Engineer: The target is a TIGR01244 family phosphatase from Silanimonas sp.

Target sequence: MELRCLTPELCVAGQIDPTDLPAIAEAGFGSVICNRPDGEQPDQPSWQAIEQAALQQGLRFAHLPVVGGLINAQQVQEFERLLASLPGPILAYCRSGQRCTVLWVYSQARHQAWPELLEQAARAGYDLRALAPPPQS

Starting minibinder: NNEEEEKALEKFYEWAKEEAKNADEIFDAADELMAEYYEQGLDLKKIVKVLEKIYEEFKKTGDEEDVKLLKRFIELLKAELKKQSQ

Predicted complex (target, then binder):
Amino acid sequence: MELRCLTPELCVAGQIDPTDLPAIAEAGFGSVICNRPDGEQPDQPSWQAIEQAALQQGLRFAHLPVVGGLINAQQVQEFERLLASLPGPILAYCRSGQRCTVLWVYSQARHQAWPELLEQAARAGYDLRALAPPPQS
Amino acid sequence: NNEEEEKALEKFYEWAKEEAKNADEIFDAADELMAEYYEQGLDLKKIVKVLEKIYEEFKKTGDEEDVKLLKRFIELLKAELKKQSQ
């Protein structure tokens, strides 16, 4: 399991397995967010299997699936709400962590300068330099 | 704009055809492309068509597992497109 931390309070990852949850809890995470819809791979654990494993470790869990890069304003708003309400640090996962990272940069765009957000993503290993910022108005 | 979108789609297809090594690389590139056009009124039908062309290329020479993954990705996008058009 490879974690890529965008901030001290949010790390992202690719697909995790239910057996990873004890190590995630031991690392001090308070919550897990799944941004991956079921059925992208034949052997992909369901989000419910990950949820059950997270709850068994005392972690909070949320499912906010994003299909490919089809990210809309409601999903960004919900992701921001989850980041503000769930006990941190938070681990968000999808297939590779990229969708989680795009959600994060959009959720922070009205709070931080866009180039700074892209640099934070790049330090975590996600090159989003082609990504346009959301409209300010 | 539409011209920039069309150029990006053509570049994505050519890269996927010539350089992409597996389905995961294609998914990462597609995710980024779709997110880039999030606020611009993205024409998702064009992206699906490009992915279908890439799929046909992978069927000829690609690993069986990658071909299956790419097909599933396209099916998920089509289902999401159908929901958003309702």

Analyst: All structures and binding outcomes here are computed predictions, not measurements.

Engineer: The first candidate changes the binder's phenylalanine 27 to tyrosine and aspartate 28 to glutamate, both in helix 2. What happens?

Analyst: The starting design has no reliable placement on the target, so the old contacts are unknown. This candidate is predicted to bind worse. It cannot be placed either, which leaves the result unexplained, and the starting design stays.

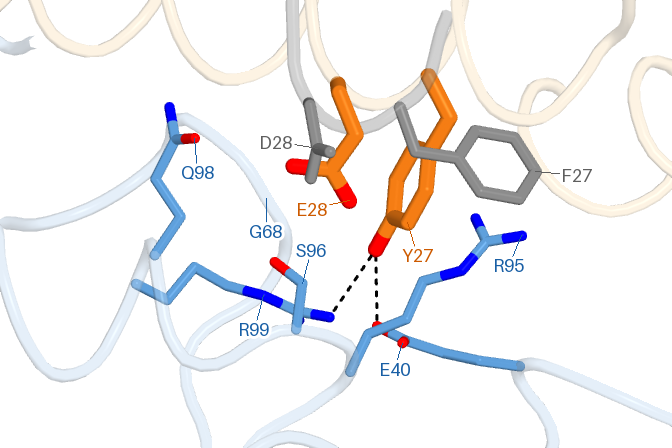
Phenylalanine 27 to tyrosine and aspartate 28 to glutamate, with old side chains gray, new ones orange, and target residues including Arg95 and Gln98 blue. These views use one predicted model apiece and draw its polar contacts as dashes; the text counts only contacts that most of the models share.

Engineer: What about glutamate 36 to serine and glutamate 39 to glycine, farther along that helix?

Analyst: The pair is predicted to bind far better, giving the best design so far. The binder now has a defined position, with Ser36 grazing the target's Ala130 and Leu131, and Gly39 just reaching its Pro135. Removing charge beside this nonpolar loop may help, though neither substitution can be credited alone.

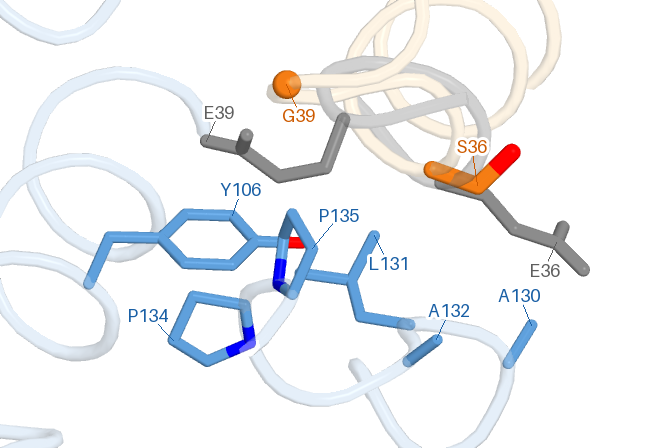
Glutamate 36 to serine and glutamate 39 to glycine, with target Ala130, Leu131 and Pro135.

Engineer: On that design, take phenylalanine 27 to tyrosine, aspartate 31 to arginine, glutamate 32 to alanine and glutamate 80 to phenylalanine.

Analyst: Binder Phe27 rests against target Arg95, while Asp31 meets the target's Gly68, hydrogen-bonds to its Gly69 backbone and forms a salt bridge with its Arg99. Binder Glu32 skims the surface around target Leu128, and Glu80, in helix 4, contacts target Val67. The candidate is predicted to bind far worse, with no dependable placement. Putting arginine opposite target Arg99 is a plausible cause, but is not isolated.

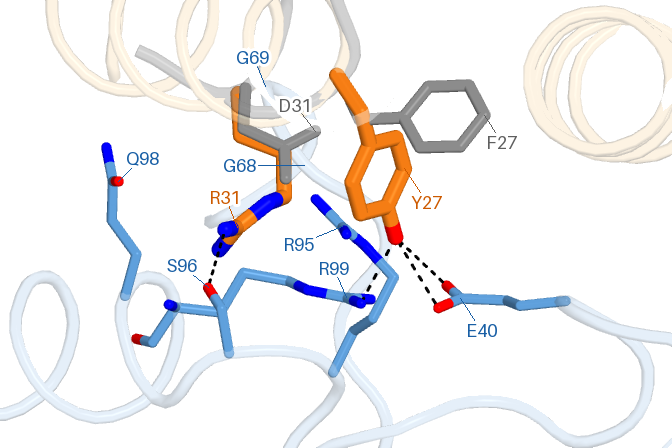
Aspartate 31 to arginine and phenylalanine 27 to tyrosine, with target Gly69, Arg95 and Arg99.

Engineer: Binder Ala35 hydrogen-bonds through its backbone to target Gly69 and Tyr106. How does alanine 35 to glutamate fare?

Analyst: Predicted binding is much worse. Glu35 lies against target Leu131 and makes a backbone hydrogen bond with target Ala132 instead. Binder Gln84 gains a bond to the target's Leu70 backbone, but Asp31 loses its salt bridge and Asp28 its bond to target Gln98. A long, charged side chain here probably displaces the helix.

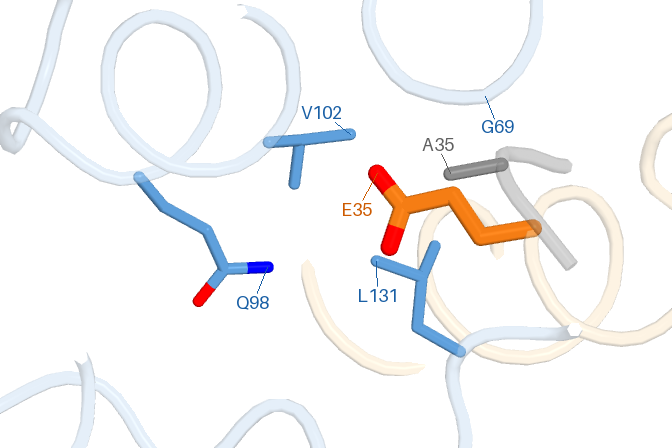
Alanine 35 to glutamate, with target Gly69, Val102 and Leu131.

Engineer: Next are phenylalanine 27 to leucine and, in helix 3, leucine 44 to isoleucine. The old residues touch target Arg95 and Leu70, respectively.

Analyst: This one is predicted to bind about as well, and is not carried forward. Both new residues keep the same partners, suggesting that other nonpolar shapes serve and that position 27 needs no aromatic ring.

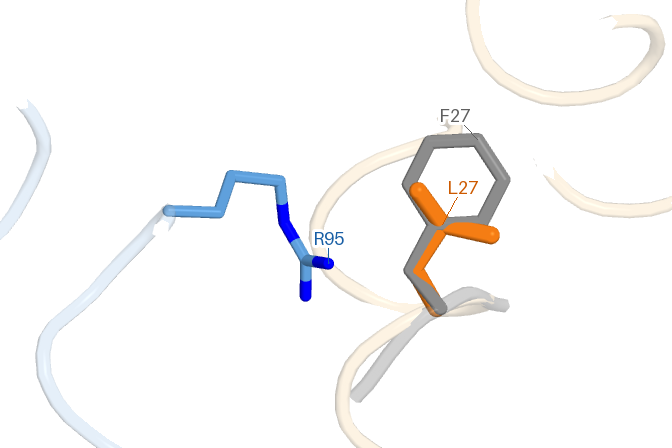
Phenylalanine 27 to leucine, with target Arg95.

Engineer: And aspartate 28 to arginine with glutamate 80 to aspartate?

Analyst: Binder Asp28 has a salt bridge to target Arg95 and a backbone hydrogen bond to target Gln98, while Glu80 leans on target Val67. The candidate is predicted to bind far worse, and its position becomes uncertain. Arginine likely turns attraction into repulsion, although shortening residue 80 may also matter.

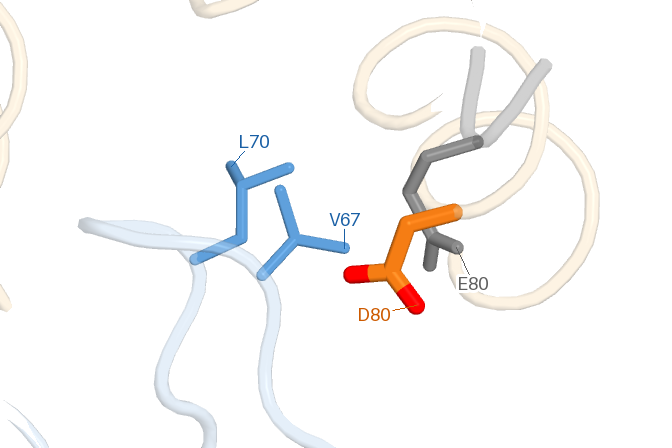
Glutamate 80 to aspartate, with target Val67 and Leu70.

Engineer: Another candidate combines aspartate 28 to proline, glutamate 32 to phenylalanine, methionine 34 to leucine and glutamate 80 to tyrosine. Binder Met34 lies along target Gly68, Gly69 and Leu70, and the others sit as before.

Analyst: It is predicted to bind much worse, leaving no trustworthy contacts to read. Proline removes the acid facing target Arg95 and may distort helix 2, but any of the four could contribute.

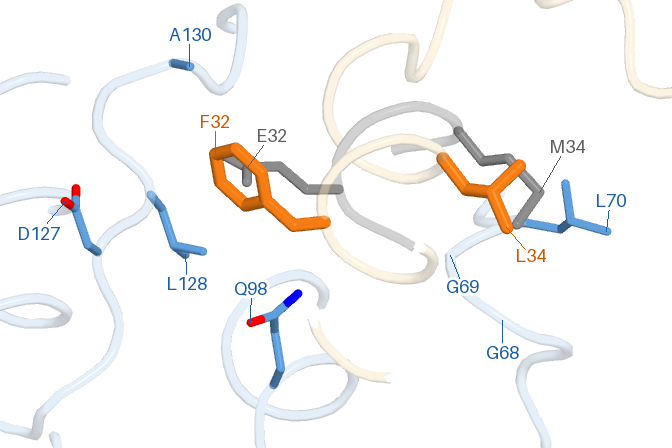
Glutamate 32 to phenylalanine and methionine 34 to leucine, with target Gly69, Leu70 and Leu128.

Engineer: What does glycine 39 to methionine do? The glycine only brushes target Pro135.

Analyst: The candidate is predicted to bind better and becomes the best design so far. Met39 nestles among the target's Ile71, Asn72, Ala73, Tyr106 and Pro135, while binder Tyr38 leaves target Ala73, Val76 and Tyr106 and gains Leu70. Methionine seems to fill a largely nonpolar hollow that glycine cannot fill and that the starting glutamate would suit poorly.

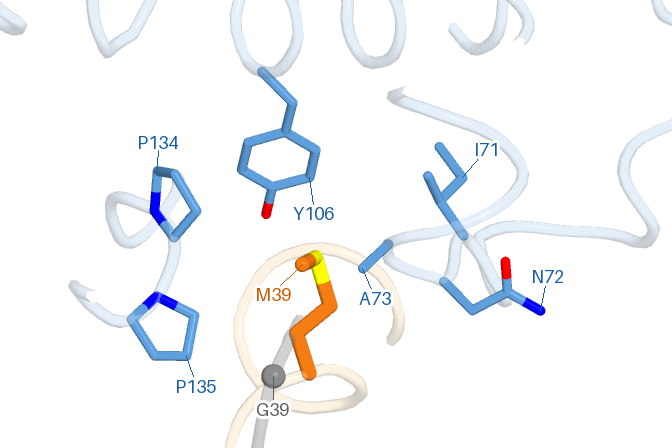
Glycine 39 to methionine, with target Ile71, Tyr106 and Pro135.

Engineer: With Met39 kept, consider aspartate 28 to tryptophan. The aspartate now bonds to target Ser96 as well as Arg95 and Gln98.

Analyst: Far worse binding is predicted. Trp28 touches target Ser96, Gln98 and Tyr126, but the salt bridge and hydrogen bonds vanish, as does binder Asp31's bond to target Gly69. Bulk apparently cannot replace these polar interactions.

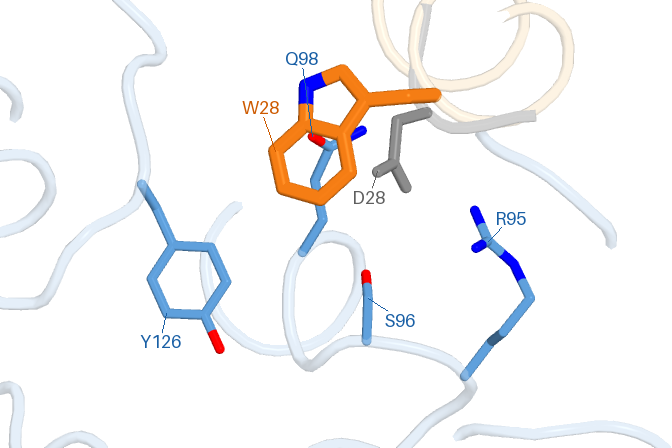
Aspartate 28 to tryptophan, with target Arg95, Ser96, Gln98 and Tyr126.

Engineer: How about alanine 35 to leucine, where the backbone bonds to target Gly69 and Tyr106?

Analyst: That is predicted to bind far worse. Leu35 reaches target Gly69, Ile71 and Val102, yet both backbone bonds go, along with the salt bridge from binder Asp31 to target Arg99. Even a nonpolar side chain may wedge the surfaces apart here.

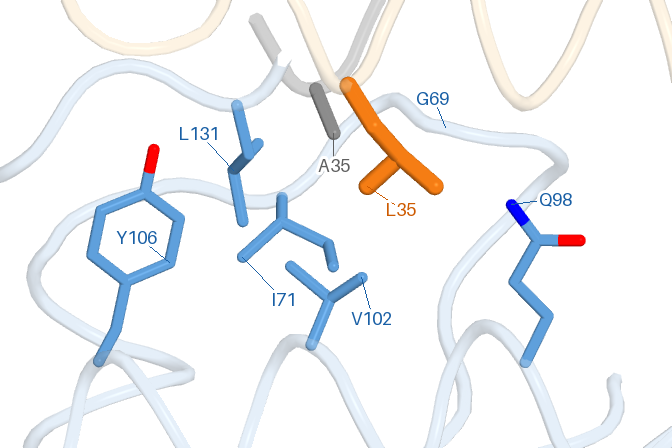
Alanine 35 to leucine, with target Gly69, Ile71 and Val102.

Engineer: In helix 4, binder Leu77 sits against target Leu70. What comes of leucine 77 to tryptophan?

Analyst: The prediction is much worse binding. Trp77 spreads over target Val67, Gly68 and Leu70, while binder Met34 loses touch with Gly68. The large ring may crowd the loop that helix 2 also holds.

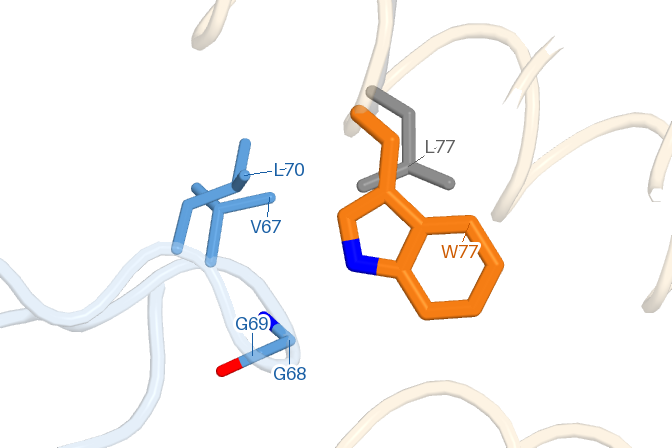
Leucine 77 to tryptophan, with target Val67, Gly68 and Leu70.

Engineer: Now tyrosine 38 to asparagine and leucine 44 to phenylalanine. The tyrosine covers target Leu70, Ile71 and Asn72, and the leucine also meets Leu70.

Analyst: This candidate is predicted to bind far worse. Asn38 hydrogen-bonds to the target's Ile71 backbone, and binder Phe44 and Leu81 contact target Leu70. That bond may be poor compensation for the tyrosine's broad surface, though extra bulk at 44 could share the blame.

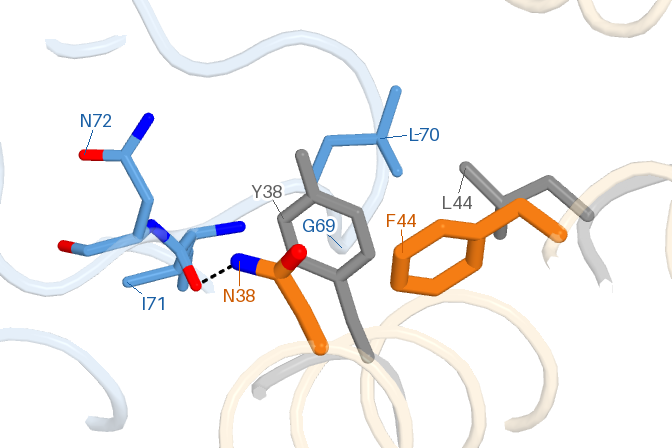
Tyrosine 38 to asparagine and leucine 44 to phenylalanine, with target Leu70, Ile71 and Asn72.

Engineer: Suppose aspartate 28 to tryptophan comes with glutamate 32 to methionine, tyrosine 38 to arginine and glutamate 80 to lysine.

Analyst: Binder Asp28 and Tyr38 have the partners just described, Glu32 touches target Ala130, and Glu80 meets target Val67 and Leu70. The combination is predicted to bind much worse and cannot be placed reliably. Trp28 is already costly alone, so this says little about the other three.

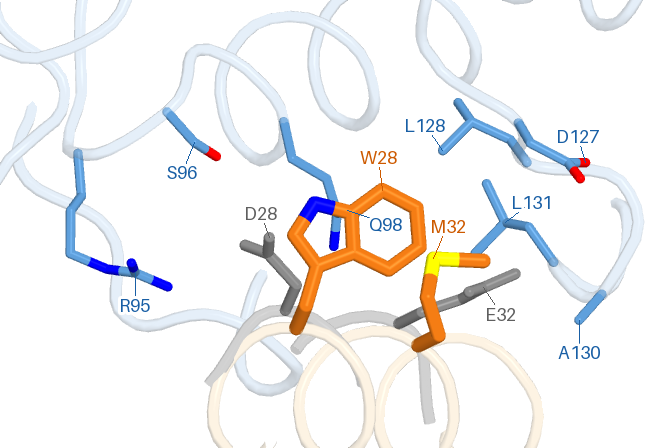
Glutamate 32 to methionine and aspartate 28 to tryptophan, with target Arg95, Gln98 and Ala130.

Engineer: What of alanine 35 to serine, at the residue bonded to target Gly69 and Tyr106?

Analyst: It is predicted to bind far worse. Ser35 keeps the backbone bond to target Tyr106 and touches target Val102, but loses the Gly69 bond. With glutamate and leucine also unfavorable, the site seems too tight for bulk and too nonpolar for a hydroxyl.

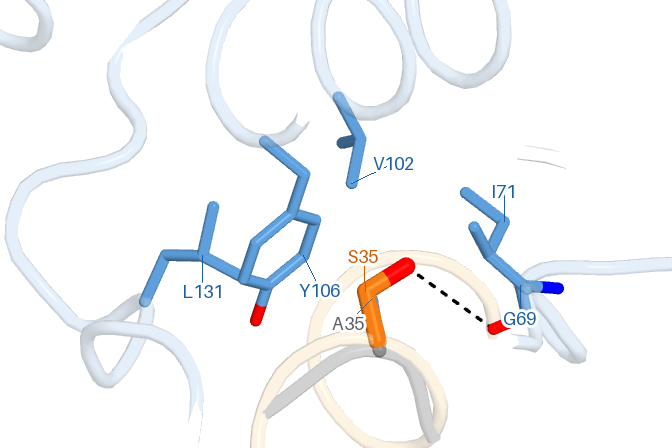
Alanine 35 to serine, with target Gly69, Val102 and Tyr106.

Engineer: And leucine 77 to phenylalanine, at the contact with target Leu70?

Analyst: Predicted binding is worse, though the drop is smaller than with tryptophan. Phe77 keeps that contact and binder Leu81 joins it, but Met39 loses target Pro135. Aromatic bulk here may shift how the binder sits.

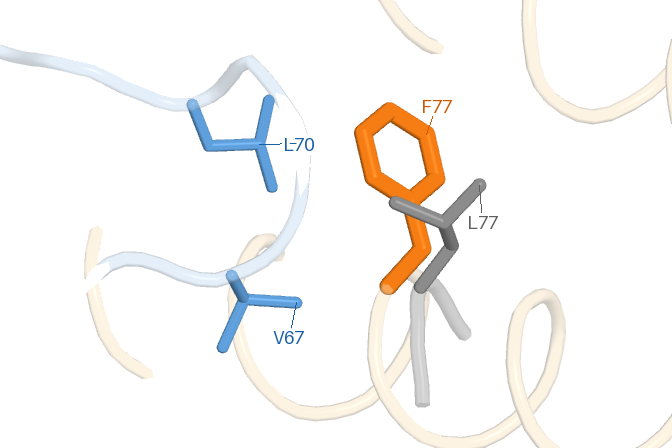
Leucine 77 to phenylalanine, with target Val67 and Leu70.

Engineer: Binder Asp31 touches target Gly68, bonds to the Gly69 backbone and pairs with Arg99. How does aspartate 31 to glutamate do?

Analyst: It is predicted to bind better, making this the best design so far. Glu31 forms salt bridges with both Arg95 and Arg99 of the target and hydrogen-bonds to its Gln98. The extra methylene probably lets the same charge reach both arginines. Binder Glu32, Met39 and Gln40 gain contacts with target Leu128, Pro134 and Ala132, respectively, although Ala35 loses its bond to target Tyr106.

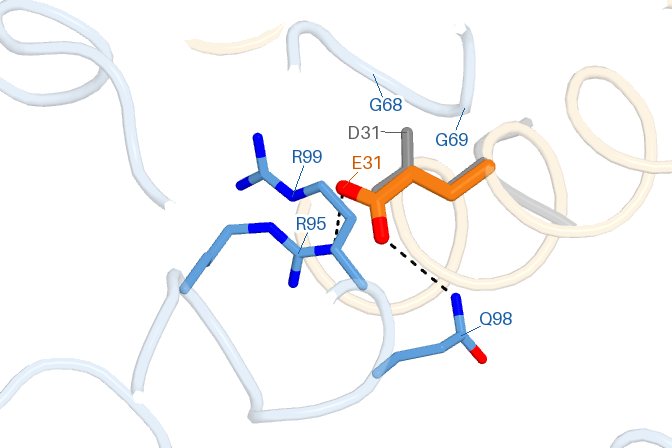
Aspartate 31 to glutamate, with target Arg95, Gln98 and Arg99.

Engineer: Keeping Glu31, what about glutamate 32 to valine? The glutamate lies against target Leu128, Ala130 and Leu131, hydrogen-bonding to the backbone of the latter two.

Analyst: Predicted binding is essentially unchanged, so Glu32 stays. Valine still contacts target Ala130 and Leu131 without those hydrogen bonds, which suggests they bring little net benefit.

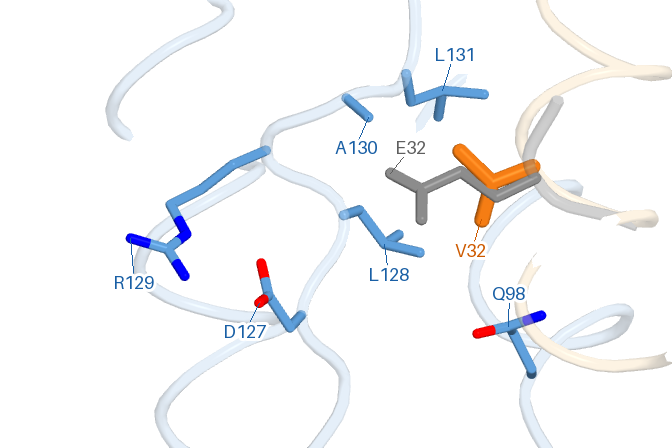
Glutamate 32 to valine, with target Leu128, Ala130 and Leu131.

Engineer: Then glutamate 65 to isoleucine, in helix 4, where the glutamate grazes target Pro42?

Analyst: The candidate is predicted to bind about the same and is not kept. Ile65 has no consistent target contact, so the position is probably peripheral.

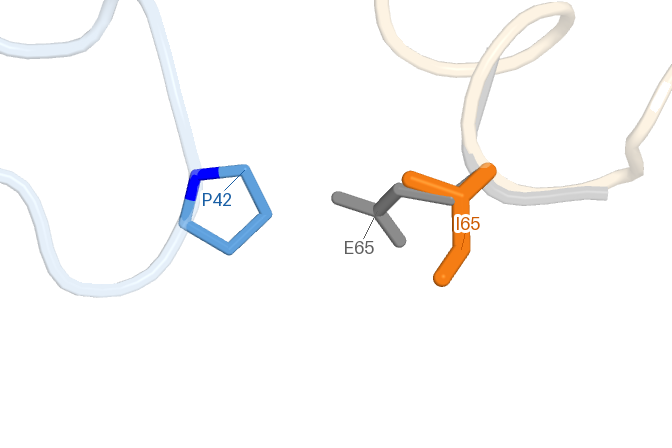
Glutamate 65 to isoleucine, with target Pro42.

Engineer: Consider phenylalanine 27 to isoleucine, glutamate 32 to isoleucine, glutamine 40 to asparagine and leucine 76 to isoleucine. In order, the old residues touch the target's Arg95, the patch around Ala130, Ala132 and Glu40.

Analyst: This candidate is predicted to bind better, and all four substitutions are kept. Ile27 stays on target Arg95, and Ile32 fits against target Gln98, Leu128, Ala130 and Leu131. Asn40 hydrogen-bonds to the target's Pro133 backbone, and Ile76 touches target Val67 as well as Glu40. Binder Ala35 regains its bond to target Tyr106, while Glu31 loses its bond to target Gln98. A closer nonpolar fit may explain the gain, but no single substitution can claim it.

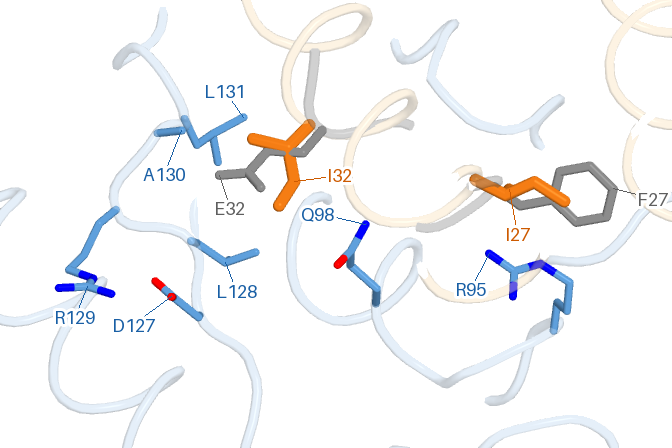
Glutamate 32 to isoleucine and phenylalanine 27 to isoleucine, with target Arg95, Gln98, Leu128 and Leu131.

Engineer: Which design is best overall?

Analyst: That last candidate, which is predicted to bind far better than the start and has a confidently modelled interface. It carries Ile27, Glu31, Ile32, Ser36, Met39, Asn40 and Ile76.

Final sequence: NNEEEEKALEKFYEWAKEEAKNADEIIDAAEILMASYYMNGLDLKKIVKVLEKIYEEFKKTGDEEDVKLLKRFIEILKAELKKQSQ

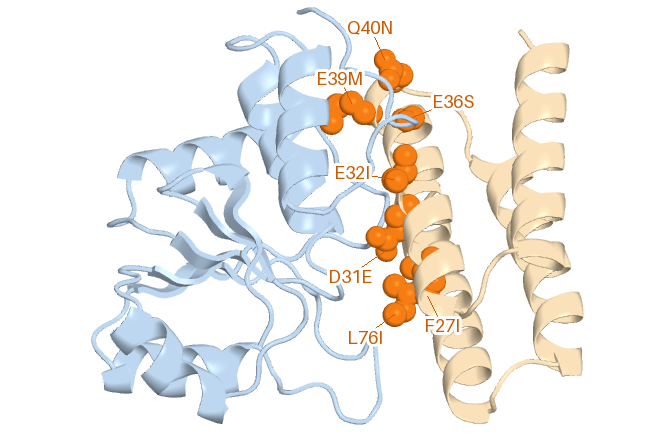
The final complex, with the target pale blue, the binder pale orange and side chains that differ from the start as orange spheres.

Engineer: So what does this target want from a binder?

Analyst: The predictions favor a helix 2 that presents acids first and mostly nonpolar side chains farther along. Binder Asp24, Asp28 and Glu31 pair with target Arg95, and Glu31 also reaches target Arg99. Alanine is favored at 35, where the backbone approaches target Gly69. Binder Met34 and Tyr38 cover the target loop around Leu70, and Met39 fills the space by target Tyr106 and Pro135. Small polar residues at 36 and 40 bond to the target backbone at Ala132 and Pro133, while 27 and 32 accept branched nonpolar side chains. From helix 4, Ile76, Leu77, Glu80 and Leu81 cover target Val67 and Leu70.

The clearest things to avoid are a larger or polar residue at 35, an aromatic ring at 77, and trading the acid at 28 for bulk. Positive charge at 28 or 31, replacing Tyr38, and glutamates at 36 and 39 also look unfavorable, though that evidence comes only from combined substitutions.